User: The target is the TfoX N-terminal domain-containing protein from Tersicoccus: MGSGAELFERIAGDVATGPGVTRGRMFHAPDLRVHGKVFAFVGRDGRLIVKLPPERVQQVLAEGEGDLVELGGRRMREWVGLCGAASGDGAPDGAAAEGPGAGTGVERRWRAAVDDACAYVRRLHEP

The starting nanobody is: QVQLQESGGGLVQAGGSLTLSCAVSGLPSDVIATGWFRQAPGKEREFVAAIDYIYEITYYTDSVKGRFTISRDNAKNTVFLQMNSLKPEDTAVYYCAALDLDTDADVGDESGYDYWGQGTQVTVSS

Structure prediction before any mutation:
């Protein structure tokens, strides 16, 4: 329940207004669902975990943008984790520094991933 | 296809111990917890314990806290329930069940579990 959870809550507030999108609860943490199917949540390590097509998961991994997800010792081919922390720079000084913008970059990536996951899972659920 | 198979039940005297096993196969990617429920004769089925695969948190009903321990062996897809200090009140058919990612139910709510084993009898004599 760190800053990743707060960022997720902000994103979820915007995304949940979409058609068929609802907020759910998985154990102790909120999630996002489309037509009742989970497509995004925050893992215990503060990563955003999203469901994407396997080829998109592979692309995200190859680009160094995320990490594989394992649940119960099973590698999840349609799930990828994105780090919530931008970097461990810890020095927001410097006028052009990314102090406030560091969170903005993570937010853009998380929003894009959440949107892609929603579209994918919505497509899987359509008759 | 998901299959859950319980083993380890039997007859034991009060104060004794048993270990139940739940072998799980064919798990879809969206199963995120395994739980144990029990049903005594003439009673409704009740939650005993669960372990989640995401946060690795264990959950117990109050009457078994400190006596029962749930654990899992990832390599073999097996969940265990170690039952110590058994009492006659623990006599029941014990079921393992798997919780789906897509449910809103609490971990202790049997309505959220879509996959169930056939049960194993535990009888605790005085």
């Amino acid at each position: 329940m760190g800053s990743g959870a707060e960022l997720f809550e902000r994103i979820a507030g915007d995304v949940a207004t979409g058609p068929g999108v609802t907020r759910g609860r998985m154990f102790h943490a909120p999630d996002l669902r489309v037509h009742g199917k989970v497509f995004a949540f925050v893992g215990r390590d503060g990563r955003l975990i999203v469901k994407l097509p396997p080829e998109r998961v592979q692309q995200v991994l190859a680009e160094g943008e995320g990490d594989l997800v394992e649940l119960g010792g099973r590698r999840m081919r349609e799930w990828v984790g994105l780090c919530g922390a931008a970097s461990g720079d810890g020095a927001p000084d410097g006028a052009a520094a990314e102090g406030p913008g560091a969170g903005t970059g993570v937010e853009r990536r998380w929003r894009a991933a959440v949107d892609d996951a929603c579209a994918y899972v919505r497509r899987l659920h359509e008759p | 296809q998901v299959q859950l198979q319980e083993s380890g039940g039997g007859l034991v005297q009060a104060g004794g111990s048993l270990t139940l096993s739940c072998a799980v196969s064919g798990l879809p990617s969206d199963v995120i917890a395994t739980g144990w429920f029990r049903q005594a004769p003439g009673k409704e089925r009740e939650f005993v314990a669960a372990i989640d695969y995401i946060y690795e948190i264990t959950y117990y009903t109050d009457s078994v806290k400190g006596r029962f321990t749930i654990s899992r062996d990832n390599a073999k897809n097996t969940v265990f329930l170690q039952m110590n200090s058994l009492k006659p009140e623990d006599t029941a058919v014990y079921y393992c069940a798997a919780l789906d990612l897509d449910t809103d139910a609490d971990v202790g709510d049997e309505s959220g579990y879509d996959y169930w084993g056939q049960g194993t009898q535990v009888t605790v004599s005085s």

How does it sit?

Model: Structures and outcomes here are computed, not measured. Numbering runs sequentially along each chain, without an antibody scheme. The binder's CDR1 and CDR2 surround target F27, with CDR1 also reaching R74 and M76, and CDR2 reaching R44. CDR3 sets L101 against target M26, V38 and W79, with acidic residues facing R33 and K37.

User: Each round edits the parent, the best design so far. Do V31I and Y59R strengthen or weaken the predicted complex?

Model: They weaken it greatly. Binder V31 has a backbone hydrogen bond to target R74, and Y59 hydrogen-bonds to H28. The variant cannot be placed reliably, leaving the cause open.

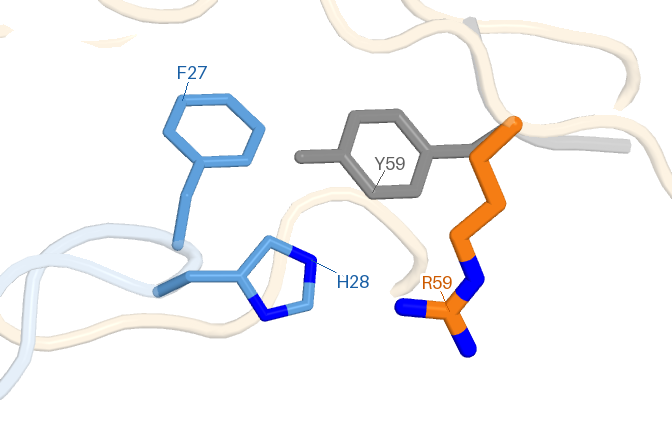
Y59R near target F27 and H28, with the old side chain gray, the new orange and target residues blue. These views use one predicted model apiece and draw its polar contacts as dashes; some don't hold up in repeat predictions, and the text doesn't count them.

User: Is the D52T, D104S variant a stronger predicted binder?

Model: No, far weaker, with an uncertain pose. Binder D52 touches target F27, and D104 pairs with R33. Serine cannot form that salt bridge, though either edit could be responsible.

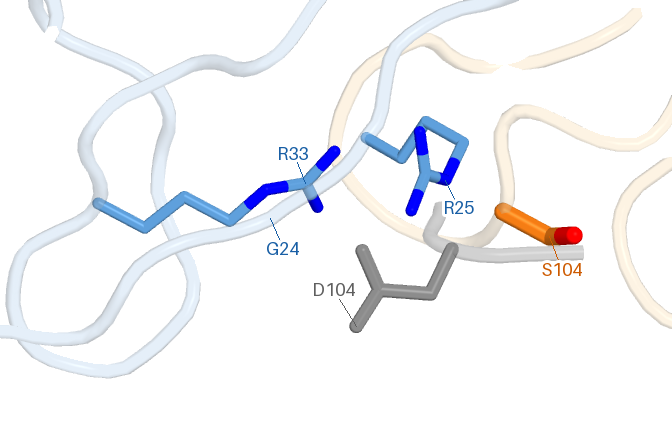
D104S overlaid on the parent's pose, near target G24, R25 and R33.

User: With I32V and I54M, would predicted binding suffer?

Model: Yes, badly. Both isoleucines contact target M26 and F27, and I54 also reaches F41 and L71. Reshaping them together may spoil this hydrophobic fit, but no dependable pose emerges.

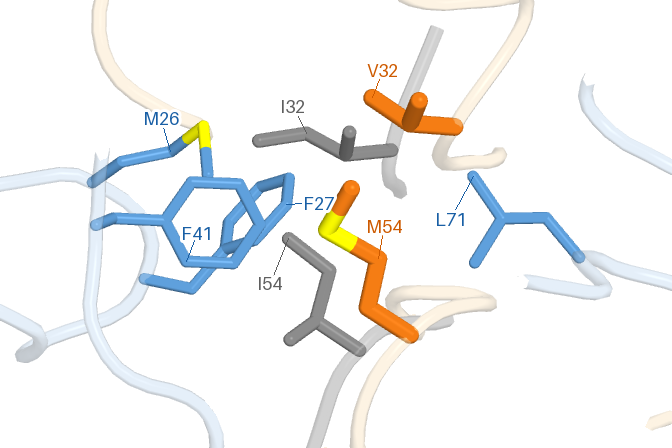
I54M and I32V near target M26, F27, F41 and L71.

User: Do Y55K, L101V and D102R hurt predicted binding?

Model: Yes, severely, and the placement is unresolved. Lysine removes the ring lying against target F27, A29, G43 and R44. Valine shortens the reach toward W79, and arginine puts positive charge where D102 pairs with target K37. Any could contribute.

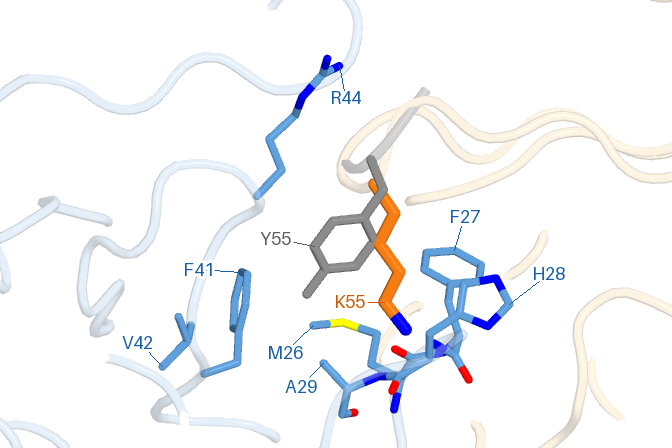
Y55K overlaid on the parent's pose, near target F27, A29, V42 and R44.

User: True or false: Y53F with Y55D would favor predicted binding.

Model: False; they strongly disfavor it, leaving no trustworthy pose. Binder Y53, against target G72 and R74, loses only its hydroxyl. Y55 loses its broad ring and the hydroxyl suited to bonding with target V42's backbone, plausibly the costlier change.

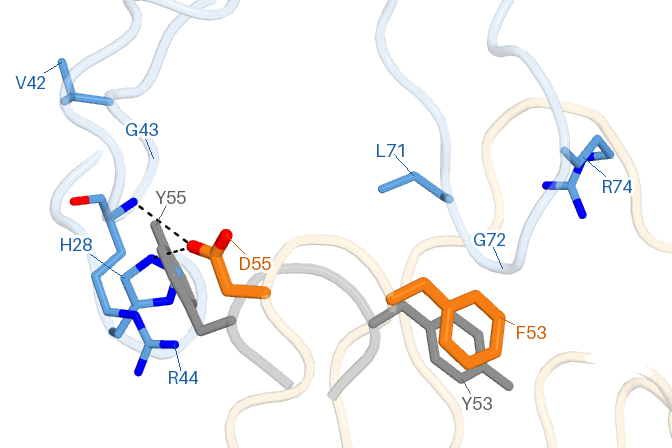
Y55D and Y53F near target V42, R44, G72 and R74.

User: Does the L99R, T103N, D104S variant retain less predicted affinity?

Model: Yes, less. Binder L99 touches target F27, while T103's backbone and D104's charge engage R33. Losing the salt bridge may matter, but the new pose is too uncertain to tell.

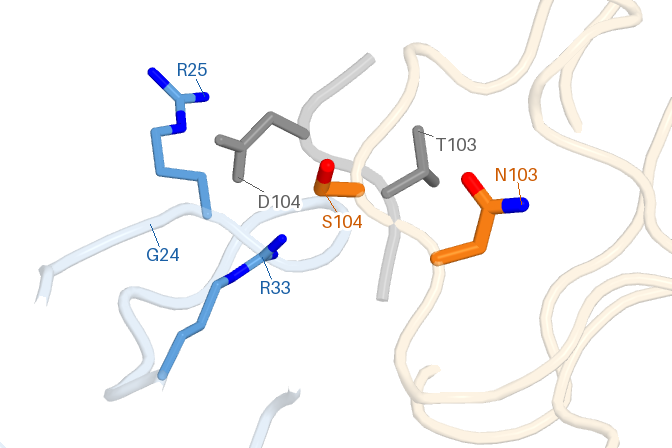
D104S and T103N near target G24, R25 and R33.

User: Do S29D and D30E strengthen or weaken the predicted complex?

Model: They strengthen it, and this becomes the parent. Binder D29 keeps serine's contact with target M76 and adds a hydrogen bond to R77's backbone. D30 has no lasting contact, whereas the longer E30 forms a salt bridge with target K51. Acids seem to suit this basic patch.

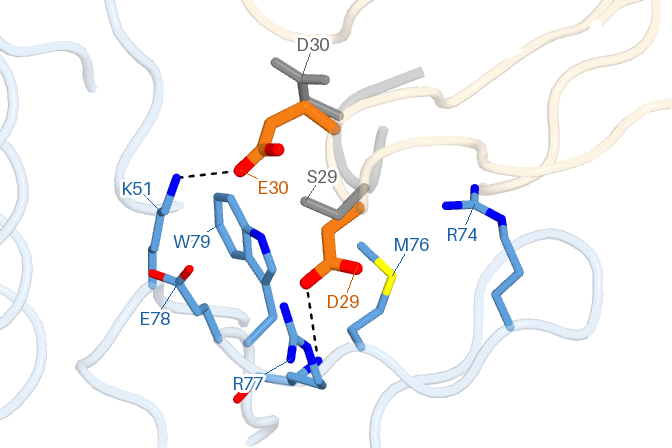
S29D and D30E near target K51, M76 and R77.

User: Is the D29L, V31Y, D52V variant a stronger predicted binder?

Model: No, much weaker, without a reliable pose. Leucine cannot make D29's side-chain hydrogen bond to target R77, tyrosine may crowd the approach to R74, and valine removes a polar group beside F27.

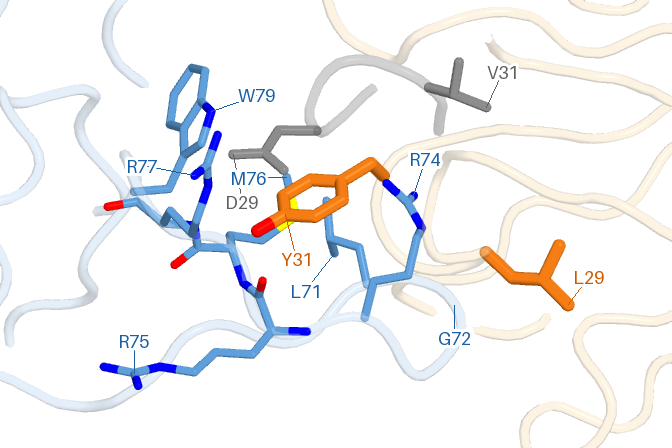
D29L and V31Y overlaid on the parent's pose, near target R74, M76 and R77.

User: With L27I, I54T and D104R, would predicted binding suffer?

Model: Yes, heavily. Binder L27 rests against target R74. Threonine makes position 54 smaller and polar in a hydrophobic patch, and R104 could repel target R33. These remain inferences, since the variant's placement is unclear.

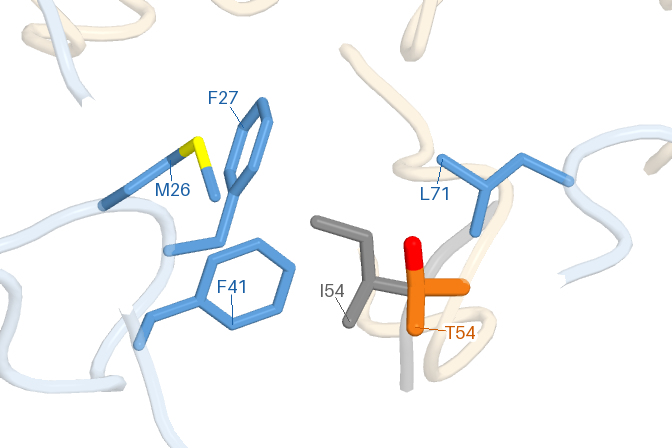
I54T near target M26, F27, F41 and L71.

User: Do I57N and L99R hurt predicted binding?

Model: No, they help, and both carry forward. Binder N57 gives up isoleucine's contact with target H28, R99 only grazes F27, and I54 loses F27 too. The contacts do not explain the gain, but L99R's earlier setback evidently depends on context.

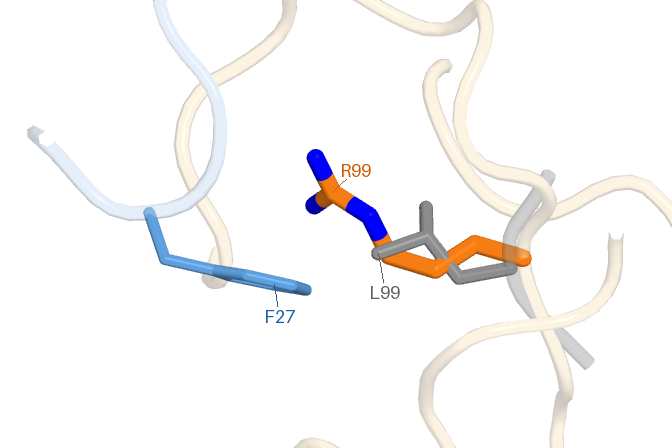
L99R near target F27.

User: True or false: V31I, I32V and L101I would favor predicted binding.

Model: True, giving a new parent. Binder I31 restores the backbone bond to target R74, which V31 no longer holds. V32 keeps F27 but loses M26, and I54 regains F27. I101 adds F41 to leucine's contacts with M26, V38 and W79. The hydrophobic fit may be better, though no single edit can take credit.

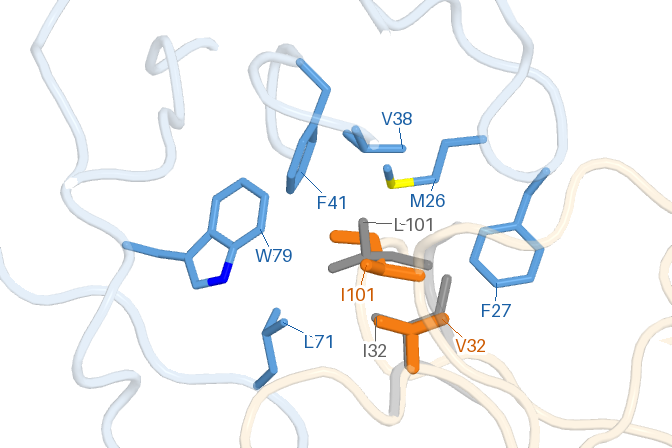
L101I and I32V near target M26, F27, V38, F41 and W79.

User: Does the D102N, A105G variant retain less predicted affinity?

Model: No, about the same, so the parent stays. Binder N102 preserves the hydrogen bonds to target R33 and V38 and the contact with K37, suggesting charge is dispensable here. Neither residue at 105 holds the target steadily.

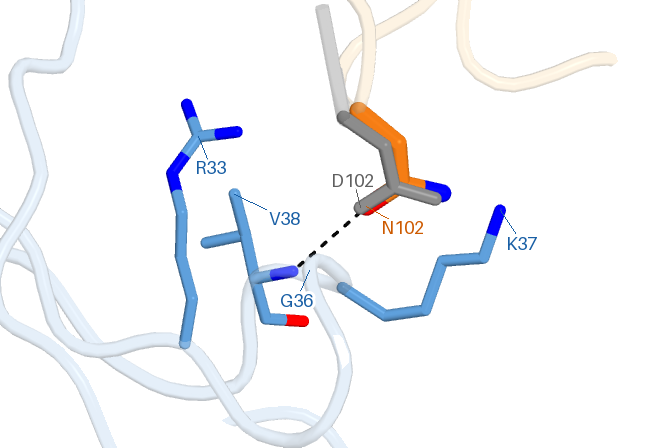
D102N near target R33, K37 and V38.

User: Do I54M and T103Y strengthen or weaken the predicted complex?

Model: They weaken it. Binder M54 touches the same hydrophobic residues as isoleucine. Y103 loses threonine's backbone bond to target R33 and merely brushes R25 and R33. That loss may contribute, but CDR1's bonds also shift, and methionine could fit less well.

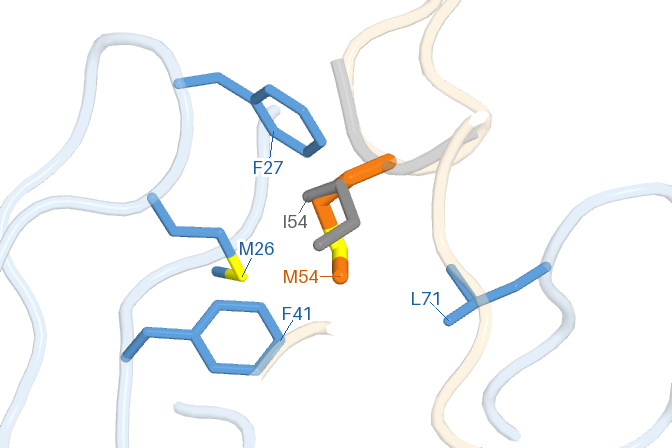
I54M near target M26, F27, F41 and L71.

User: Is the Y59R, I101L variant a stronger predicted binder?

Model: No, far weaker. Both edited positions keep their partners, with 59 only skimming target F27 and H28. However, binder V32, A33 and I54 all lose F27, while N57 gains it. That rearrangement may be the cost. Y59R features in both this drop and the first, but is never tested alone.

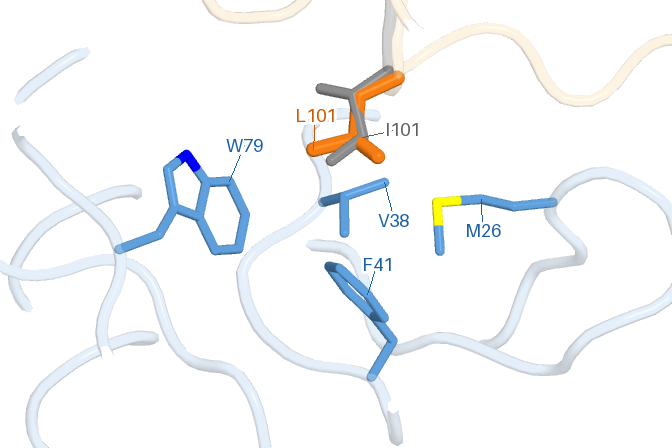
I101L near target M26, V38, F41 and W79.

User: With L27A, R99S and D102Y, would predicted binding suffer?

Model: Yes, greatly. The smaller A27 and S99 lose touch with target R74 and F27, respectively. Y102 stays against K37 but trades the R33 and V38 hydrogen bonds for one to K51. Binder V32 and I54 also lose F27, suggesting wider disruption.

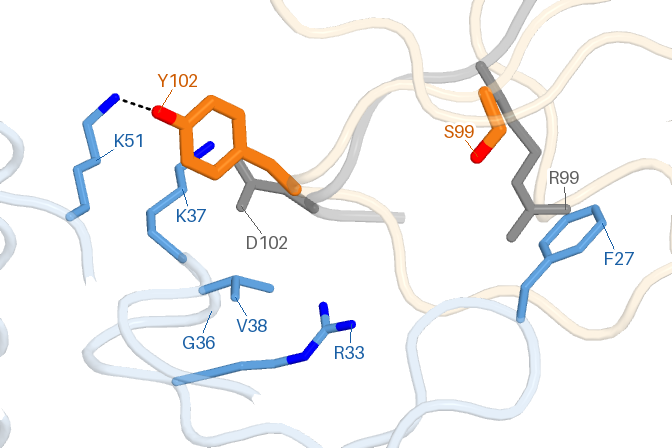
D102Y and R99S near target F27, R33, V38 and K51.

User: Do A33L, E56K and D104E hurt predicted binding?

Model: No, it is essentially unchanged, and the parent stays. Binder L33 keeps alanine's contact with target F27. K56 replaces a salt bridge to R44 with opposing positive charges. Where D104 now only grazes target R33, the longer E104 forms a salt bridge and also bonds to R25's backbone. Binder I31 and T103 lose their backbone bonds, so gains and losses may cancel.

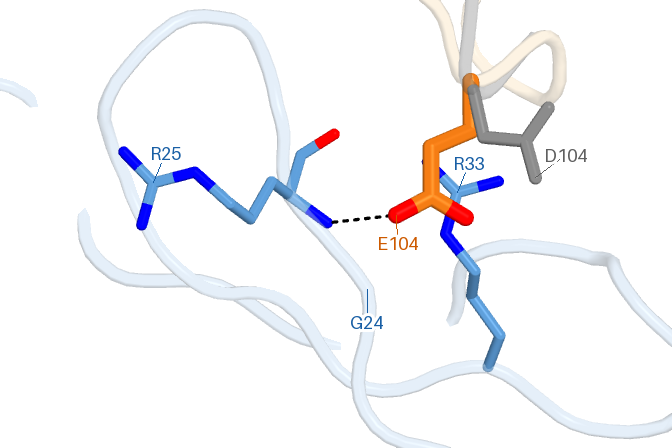
D104E near target G24, R25 and R33.

User: Which design is best overall?

Model: The one carrying S29D, D30E, V31I, I32V, I57N, L99R and L101I. It is predicted to bind far better than the start, with a confidently modelled interface: QVQLQESGGGLVQAGGSLTLSCAVSGLPDEIVATGWFRQAPGKEREFVAAIDYIYENTYYTDSVKGRFTISRDNAKNTVFLQMNSLKPEDTAVYYCAARDIDTDADVGDESGYDYWGQGTQVTVSS

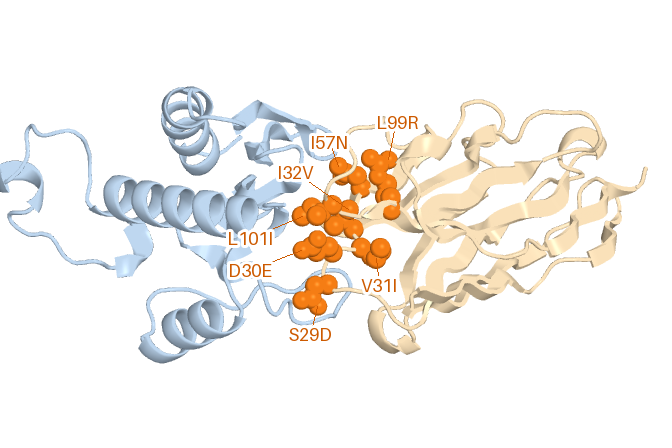
The final complex, with the target pale blue, the binder pale orange and changed side chains as orange spheres.

User: What does this target want from a binder?

Model: The predictions favor a hydrophobic center. Binder V32, A33, I54 and Y55 surround target F27, with I54 also against M26, F41 and L71. I101 covers M26, V38, F41 and W79.

Around that center, they favor acids at binder 29 and 30, near target R74 and K51, and L27 against R74. Backbone bonds from binder 29, 31, 102 and 103 hold target R74 and R33, with aspartate or asparagine suiting 102. E56 pairs with target R44 but appears replaceable.

They disfavor variants that loosen the grip on F27, replace I54 or Y55, put arginine at 59, place bulky residues at 102 or 103, or remove the acid at 104. Since edits always come in groups, each single-position preference is an inference.